Side-chain substitutions in a minibinder for a winged helix-turn-helix regulator

The binder covered a surface of helices, strands and loops on a winged helix-turn-helix transcriptional regulator from Paenibacillus. This patch was rich in arginine, with acidic, aromatic and aliphatic side chains in between and a pair of prolines in one loop. All structures described here, and all gains, losses and ties, were computed rather than measured.

Target sequence: MIGGRWKMRIMYQLTRQEVIRYGELKRRIPNITHKVLSSKLKELEESNIVNRKEYRQTPPRVEYSLTPRGRTLMPILEAMCKWGMHNLPK

Starting minibinder, 92 residues: MSEELKELKKFFISEGRESVIEILEENGVSEEDLVHALQVLKYAYNLLKEGKPDEAMDYFYDTLFLTDDDYLVDVMERAYERMVKDFYASLQ

Predicted starting complex, target first:
Amino acid sequence: MIGGRWKMRIMYQLTRQEVIRYGELKRRIPNITHKVLSSKLKELEESNIVNRKEYRQTPPRVEYSLTPRGRTLMPILEAMCKWGMHNLPK
Amino acid sequence: MSEELKELKKFFISEGRESVIEILEENGVSEEDLVHALQVLKYAYNLLKEGKPDEAMDYFYDTLFLTDDDYLVDVMERAYERMVKDFYASLQ
């Protein structure tokens, strides 16, 4: 399910970059906490909307991208994000 | 206390960031977790000193995501937020 204010903001960032770091998502979404961000990304992964790649190296890296299923929603997701940016509370 | 822990503590003391150590120690993290947390925070702090705050934040939160201990995660995040606040306050 792609509902919810935080999921919408996360998916907006994923429509703008093919691959984005977890830490970059945290930085780019104002006021989102680590706990909320990690929870919402887990929900999106369980729904097969996003892929996660972990690189347990020094320094570590965690990357997210849209799945093929997530990509089929891109036009709708972009329209919802644009509407939400102009019409929903901050 | 291991030699690595001693050197990590000396680093934060010399930088005027003893509060980082205090937050971690006051919350009862193990010596192993303290070493890990201080290593991570030192790396991020050096990025701040290099004028790379975005990279520091990206690195820190990627590391936090890979940390499985929810309690350690909360304590490290508090230490990181304090470290960043104090760094920018010192720049004025």
């Amino acid at each position: 399910m792609i509902g919810g204010r935080w999921k919408m903001r996360i998916m907006y960032q994923l429509t703008r970059q093919e691959v984005i770091r977890y830490g970059e998502l945290k930085r780019r979404i104002p006021n989102i906490t680590h706990k909320v961000l990690s929870s919402k990304l887990k929900e999106l992964e369980e729904s097969n909307i996003v892929n996660r790649k972990e690189y347990r190296q020094t320094p570590p890296r965690v990357e997210y991208s849209l799945t093929p299923r997530g990509r089929t929603l891109m036009p709708i997701l972009e329209a919802m994000c644009k509407w939400g940016m102009h019409n929903l509370p901050k | 206390m291991s030699e690595e822990l001693k050197e990590l503590k000396k680093f934060f003391i010399s930088e005027g960031r003893e509060s980082v150590i205090e937050i971690l120690e006051e919350n009862g993290v193990s010596e192993e977790d303290l070493v890990h947390a201080l290593q991570v925070l030192k790396y991020a702090y050096n990025l701040l000193k290099e004028g790379k705050p975005d990279e520091a934040m990206d690195y820190f939160y990627d590391t936090l995501f890979l940390t499985d201990d929810d309690y350690l995660v909360d304590v490290m995040e508090r230490a990181y937020e304090r470290m960043v606040k104090d760094f920018y306050a010192s720049l004025q």

The binder met the target mainly through its fourth helix, which ran from the target's helical residues K26 and R27 toward its strand residues R52, E54 and V62. Each trial altered the working design, meaning the best variant so far, and was compared with it.

Trial 1 made the substitutions D58Y/E77N. Binder D58 had rested against target G23 and E24 and formed a salt bridge with R27, while binder E77 only grazed target K26 and H34. Computed binding went far down, and no reliable pose emerged. Replacing a small charge partner of R27 with a bulky ring was the likelier cause, although the two substitutions were not separated.

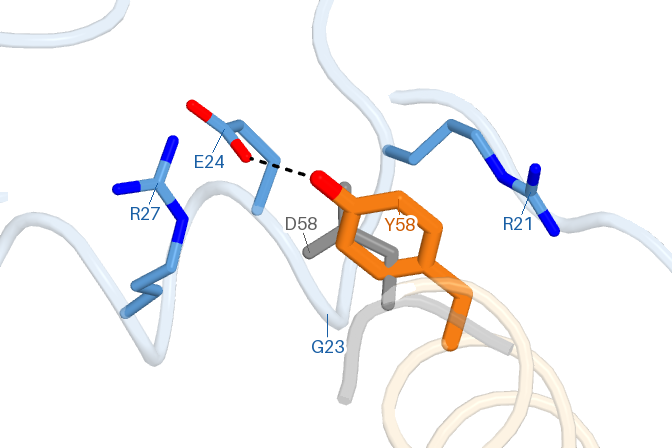
D58Y beside target R21, G23, E24 and R27, with the old side chain gray, the new one orange and target residues blue. In every panel, a dashed line is a polar contact in that particular model; the text follows the consensus of the predictions, so the two can differ.

Trial 2 combined K52E/T63V. Binder K52, in a loop, had no lasting contact with the target, and binder T63, on the fourth helix, just brushed target P60. The variant ranked far higher and became the working design. The new valine packed against P60, the glutamate found no partner, and binder L64 and F65 lost contact with target H34. Exchanging a hydroxyl for a methyl group probably suited the nonpolar proline ring, but the charge reversal may also have helped at a distance from this basic surface.

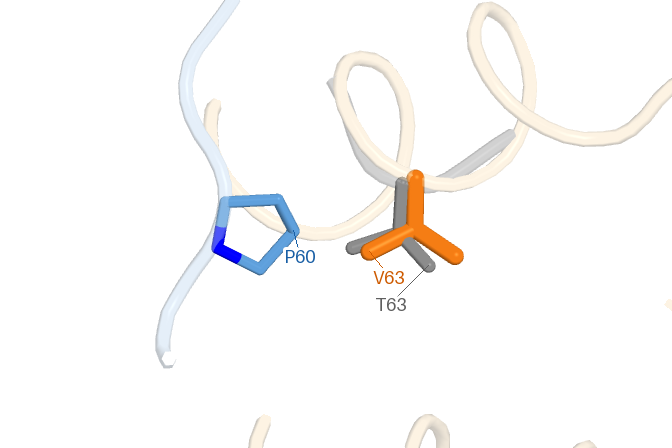
Binder substitution T63V with target P60.

Trial 3 introduced D58L/D62E. Binder D58 paired with target R27, close to the like charge of E24. Binder D62 formed a salt bridge with target R21, touched R61 and hydrogen-bonded to the target backbone at G23 and V62. The modelled interaction got much weaker, and the binder could not be placed with confidence. Leucine cannot form a salt bridge, and glutamate may have been too long for the backbone bonds, so either could have been responsible.

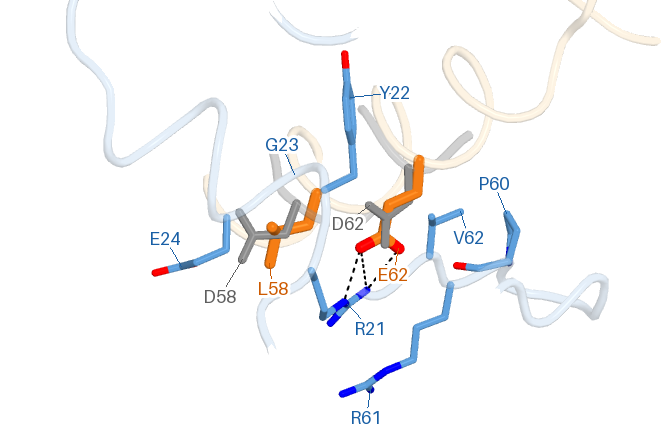
D58L/D62E among target R21, G23, E24, R61 and V62.

Trial 4 tested D70E in the binder's fifth helix, where the aspartate had no regular target partner. The ranking was essentially unchanged, and the substitution was not kept. The glutamate made no lasting contact either, so the target was probably indifferent to its extra length.

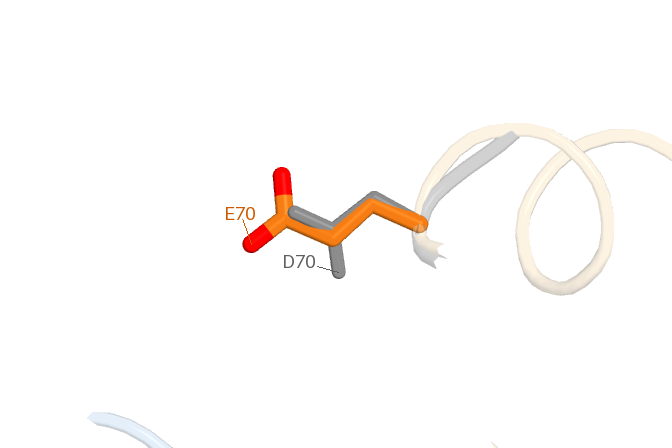
D70E, with no target residue near enough to be drawn.

Trial 5 paired V63R/L66K. Binder V63 lay against target P60, and binder L66 against target E54, P60 and V62. This variant ranked far worse and gave no dependable pose. Two long, positive side chains were plausibly ill suited to a proline and valine patch bordered by arginines.

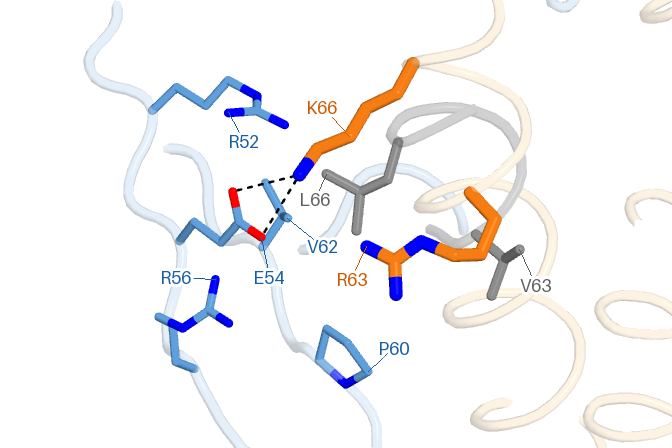
V63R/L66K near target R52, E54, R56, P60 and V62.

Trial 6 made M57I, at a binder methionine that leaned on target K26 and R27. Computed binding held about level, and the working design kept methionine. Isoleucine touched R27 but not K26, while binder D58 gained a hydrogen bond to the backbone of target E24. The loss and gain may have offset each other, or both may have mattered little.

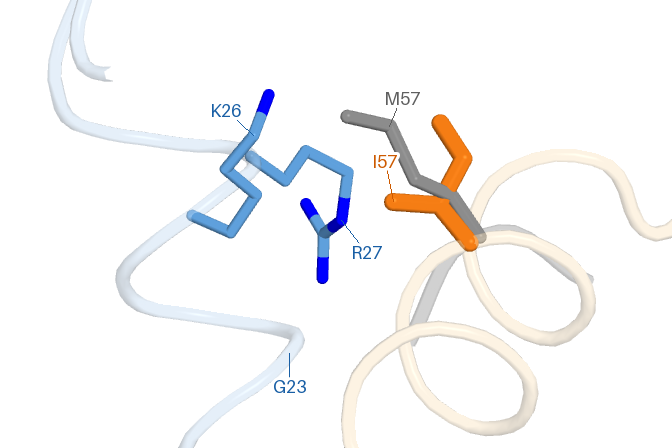
M57I next to target G23, K26 and R27.

Trial 7 applied D54N/M57R. Binder D54 formed a salt bridge with target R27, beside the contacts of binder M57 with target K26 and R27. The pair ranked much lower. Both new residues still touched R27, and binder F65 gained contact with target Y64, but the salt bridge from position 54 was gone and the new arginine sat near target K26. Removing an acid and adding a base probably spoiled the local charge match.

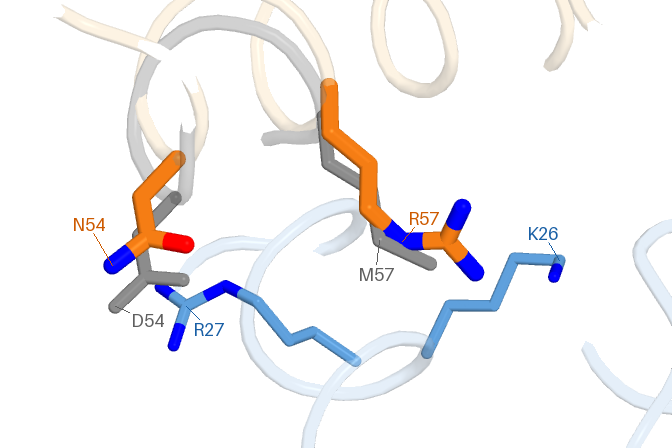
D54N/M57R with target K26 and R27.

Trial 8 brought in Y61S/V63F. The ring of binder Y61 lay against target Y22, K26 and H34, and binder V63 against target P60. Computed binding dropped steeply, leaving no trustworthy pose to inspect. Serine presumably gave up most of the ring's packing, and phenylalanine may have crowded the proline, but their shares of the loss were unknown.

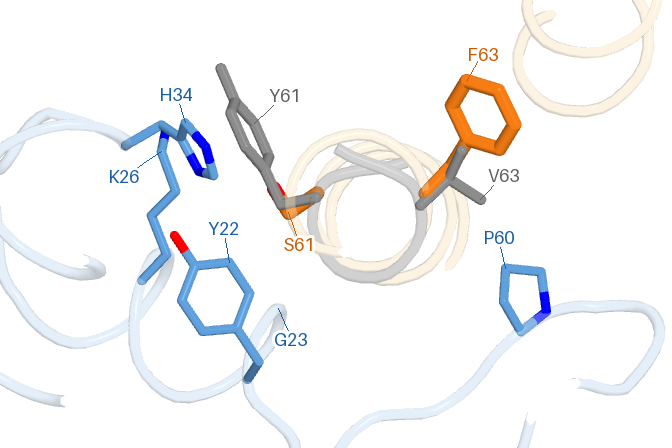
Y61S/V63F among target Y22, K26, H34 and P60.

Trial 9 tested L66M, at the binder leucine touching target E54, P60 and V62. The modelled interaction became far weaker. Methionine kept P60 and V62 and exchanged E54 for target R56, while binder D62 lost its hydrogen bond to the backbone of target V62. New contacts from binder L64 to target H34 and binder F65 to target Y64 did not compensate. Leucine's branched shape may have seated the helix in a way that a flexible, unbranched chain could not.

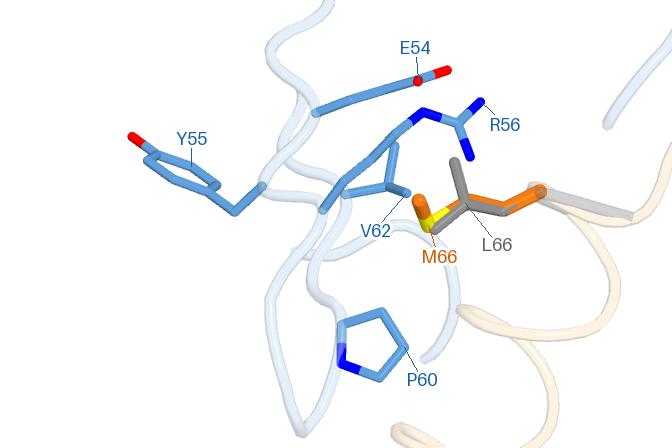
L66M beside target E54, R56, P60 and V62.

Trial 10 combined D62V/L66D, changing the binder aspartate that engaged target R21 and the nearby backbone, and the leucine lying on target E54, P60 and V62. The design ranked far lower, with no convincing placement on the target. Valine's side chain cannot accept hydrogen bonds, and an aspartate at binder position 66 would face nonpolar groups and another acid, so both changes were plausible causes.

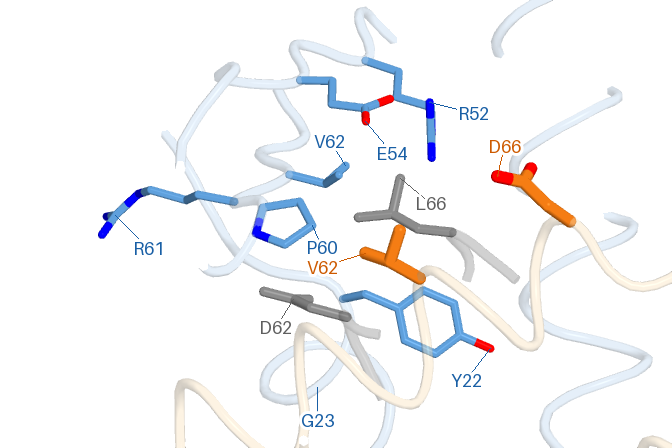
Binder substitutions D62V/L66D near target G23, E54, P60, R61 and V62.

Trial 11 made F65E. The binder's phenylalanine had been in contact with target Y22, S38, R52 and V62. Computed binding went up, and F65E joined K52E/T63V in the working design. Glutamate still packed against Y22 and V62, and it added a salt bridge to R52 and a hydrogen bond to target Y64. Its methylene groups apparently preserved enough packing, while its carboxylate served polar partners that the ring could not.

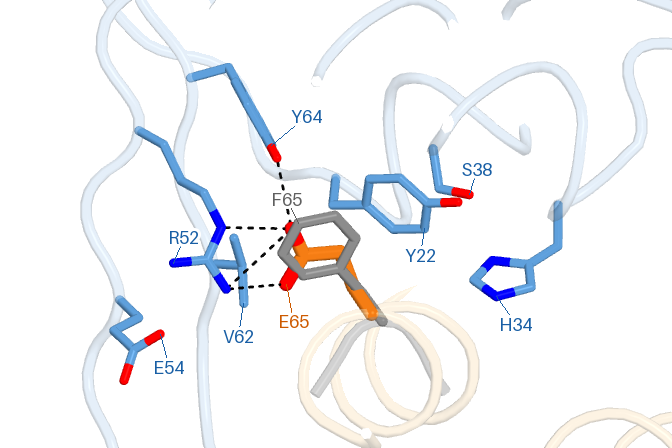
F65E among target Y22, S38, R52, V62 and Y64.

Trial 12 introduced E65D/E81F. Binder E65 held the contacts just described, and binder E81, in the fifth helix, had no persistent ones. The variant ranked lower. Aspartate kept the same partners and even added a backbone hydrogen bond with target R52, while the phenylalanine stayed off the target. The contacts did not explain the decline, which could have come from either substitution.

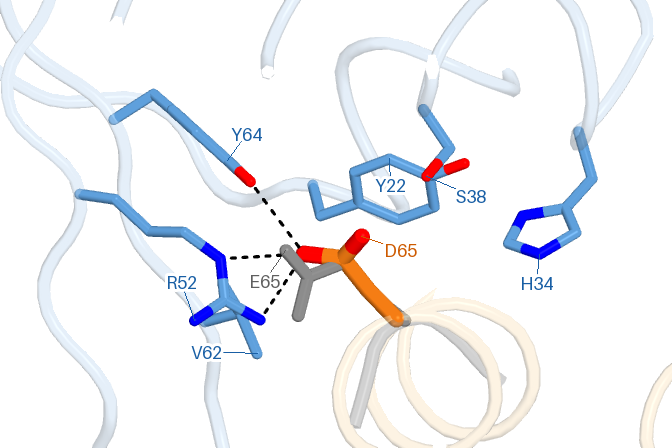
E65D with target Y22, R52, V62 and Y64.

Trial 13 tested L66V, again at the binder's contact with target E54, P60 and V62. The modelled interaction got weaker. Valine reached only E54, binder Y59 lost target P60, and binder D62 lost its bond to the backbone of target V62. That bond had also vanished with methionine, suggesting that leucine's particular size and shape supported its neighbours' contacts.

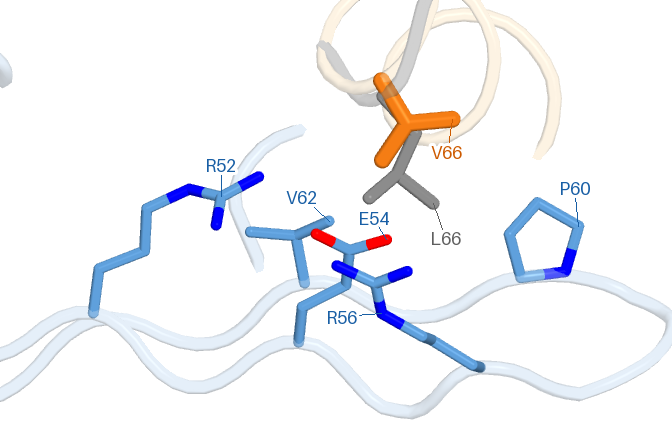
L66V near target E54, R56, P60 and V62.

Trial 14 made E65M, replacing the binder glutamate that bonded to target R52 and Y64. Computed binding went down. Methionine touched target Y22, S38, R52 and V62, as phenylalanine had, but formed neither polar bond, and binder D62 lost its link to the backbone of target V62. Packing alone seemed to be worth less here than packing combined with a well-placed charge.

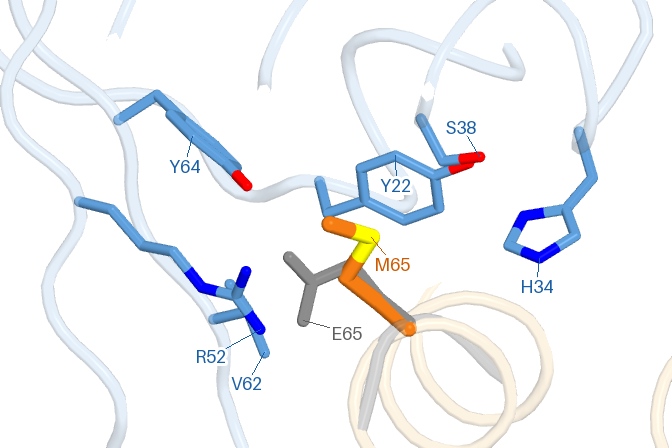
E65M beside target Y22, S38, R52, V62 and Y64.

Trial 15 applied L64Y. In the current working design, binder L64 was again resting on target H34. The substitution ranked far worse. The new tyrosine also lay against H34, but binder Y61 lost its own contact with that histidine. The larger ring may have displaced a useful neighbour without adding anything of its own.

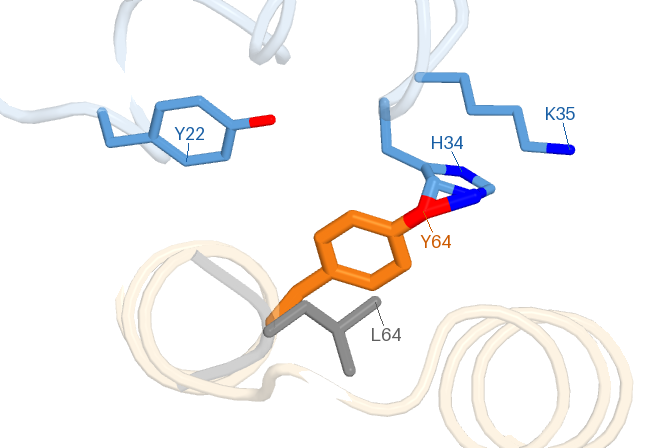
Binder substitution L64Y with target Y22, H34 and K35.

Trial 16 paired Y61I/D62E. Binder Y61 touched target Y22, K26 and H34, while binder D62 paired with target R21 and bonded to the target backbone at Y22, G23 and V62. Computed binding fell sharply, and the pose was too uncertain to read. Isoleucine lacks the ring's broad face, and glutamate may have preserved the charge while misplacing it. D62E was never tested alone, so its own cost remained unknown.

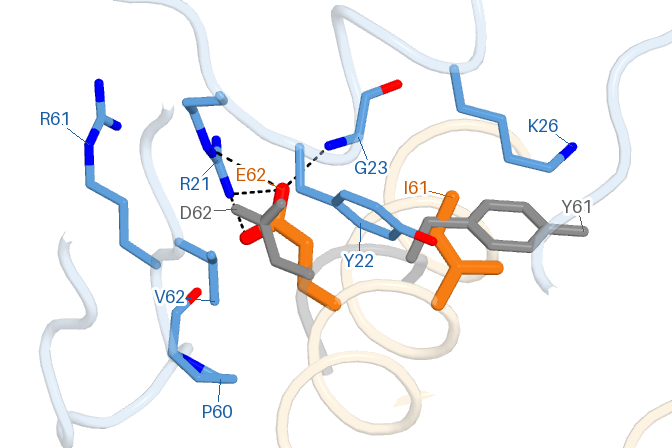
Y61I/D62E among target R21, Y22, G23, K26 and V62.

Trial 17 tested L64N, at the binder leucine adjoining target H34. The modelled interaction weakened. Asparagine made only glancing contact with the histidine, probably because a shorter, polar side chain offered less surface for packing. Together with the tyrosine result, this pointed to a preference for a medium-sized nonpolar residue.

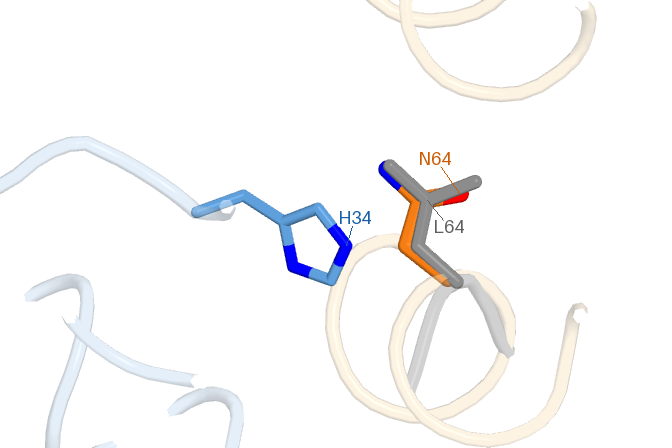
L64N next to target H34.

Trial 18 combined E65D/V73R. Binder E65 engaged target Y22, R52, V62 and Y64, and binder V73, in the fifth helix, skimmed target H34. The design ranked much worse. Aspartate made the same contacts as in trial 12, and arginine packed against H34 and hydrogen-bonded to it, but binder D62 lost its bond to the backbone of target V62. The shorter acid or the bulky arginine may have shifted the fourth helix, at a cost that the new bonds did not repay.

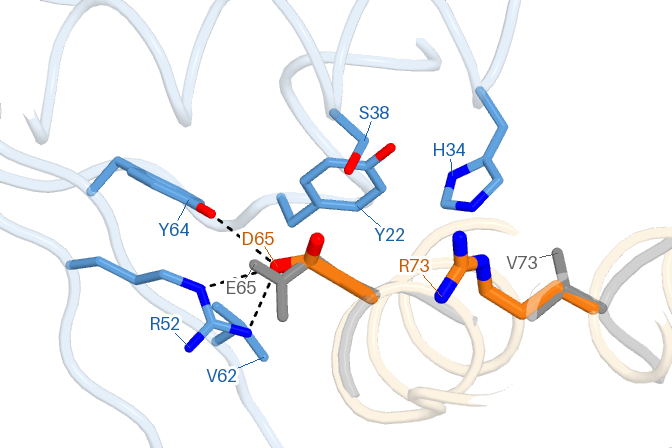
E65D/V73R near target Y22, H34, R52, V62 and Y64.

The best design overall came from trial 11 and carried K52E/T63V/F65E. It ranked far better than the start, and its interface was predicted with confidence.

Final sequence: MSEELKELKKFFISEGRESVIEILEENGVSEEDLVHALQVLKYAYNLLKEGEPDEAMDYFYDVLELTDDDYLVDVMERAYERMVKDFYASLQ

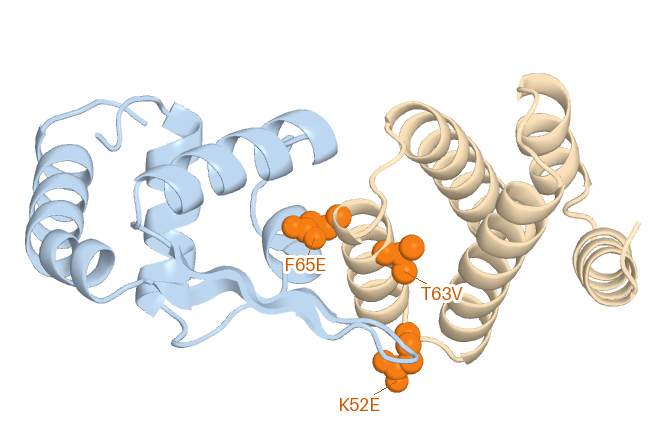
The whole final complex, with the target pale blue, the binder pale orange and side chains that differ from the start as orange spheres.

Taken together, the predictions favored a fourth helix that presented acids to the target's arginines. Binder D54 and D58 paired with target R27, binder E55 and D62 with target R21, and binder E65 with target R52. Aspartate at binder position 62 also bonded to the target backbone, and several lower-ranked variants lost part of that network. At position 65, glutamate outranked both phenylalanine and methionine. The case for aspartate at 54, 58 and 62, and against it at 65, was less certain because it rested on paired substitutions.

Between the charges, the predictions favored closely fitted packing: binder Y61 against target Y22, K26 and H34, binder V63 against target P60, binder L64 against target H34, and binder L66 against target P60 and V62. Binder position 57 accepted methionine or isoleucine, whereas even conservative replacements of L66 lowered computed binding. The changes to avoid, by these predictions, were removing interface acids, adding positive charge toward this basic surface, and altering the size or shape of the leucines at binder positions 64 and 66.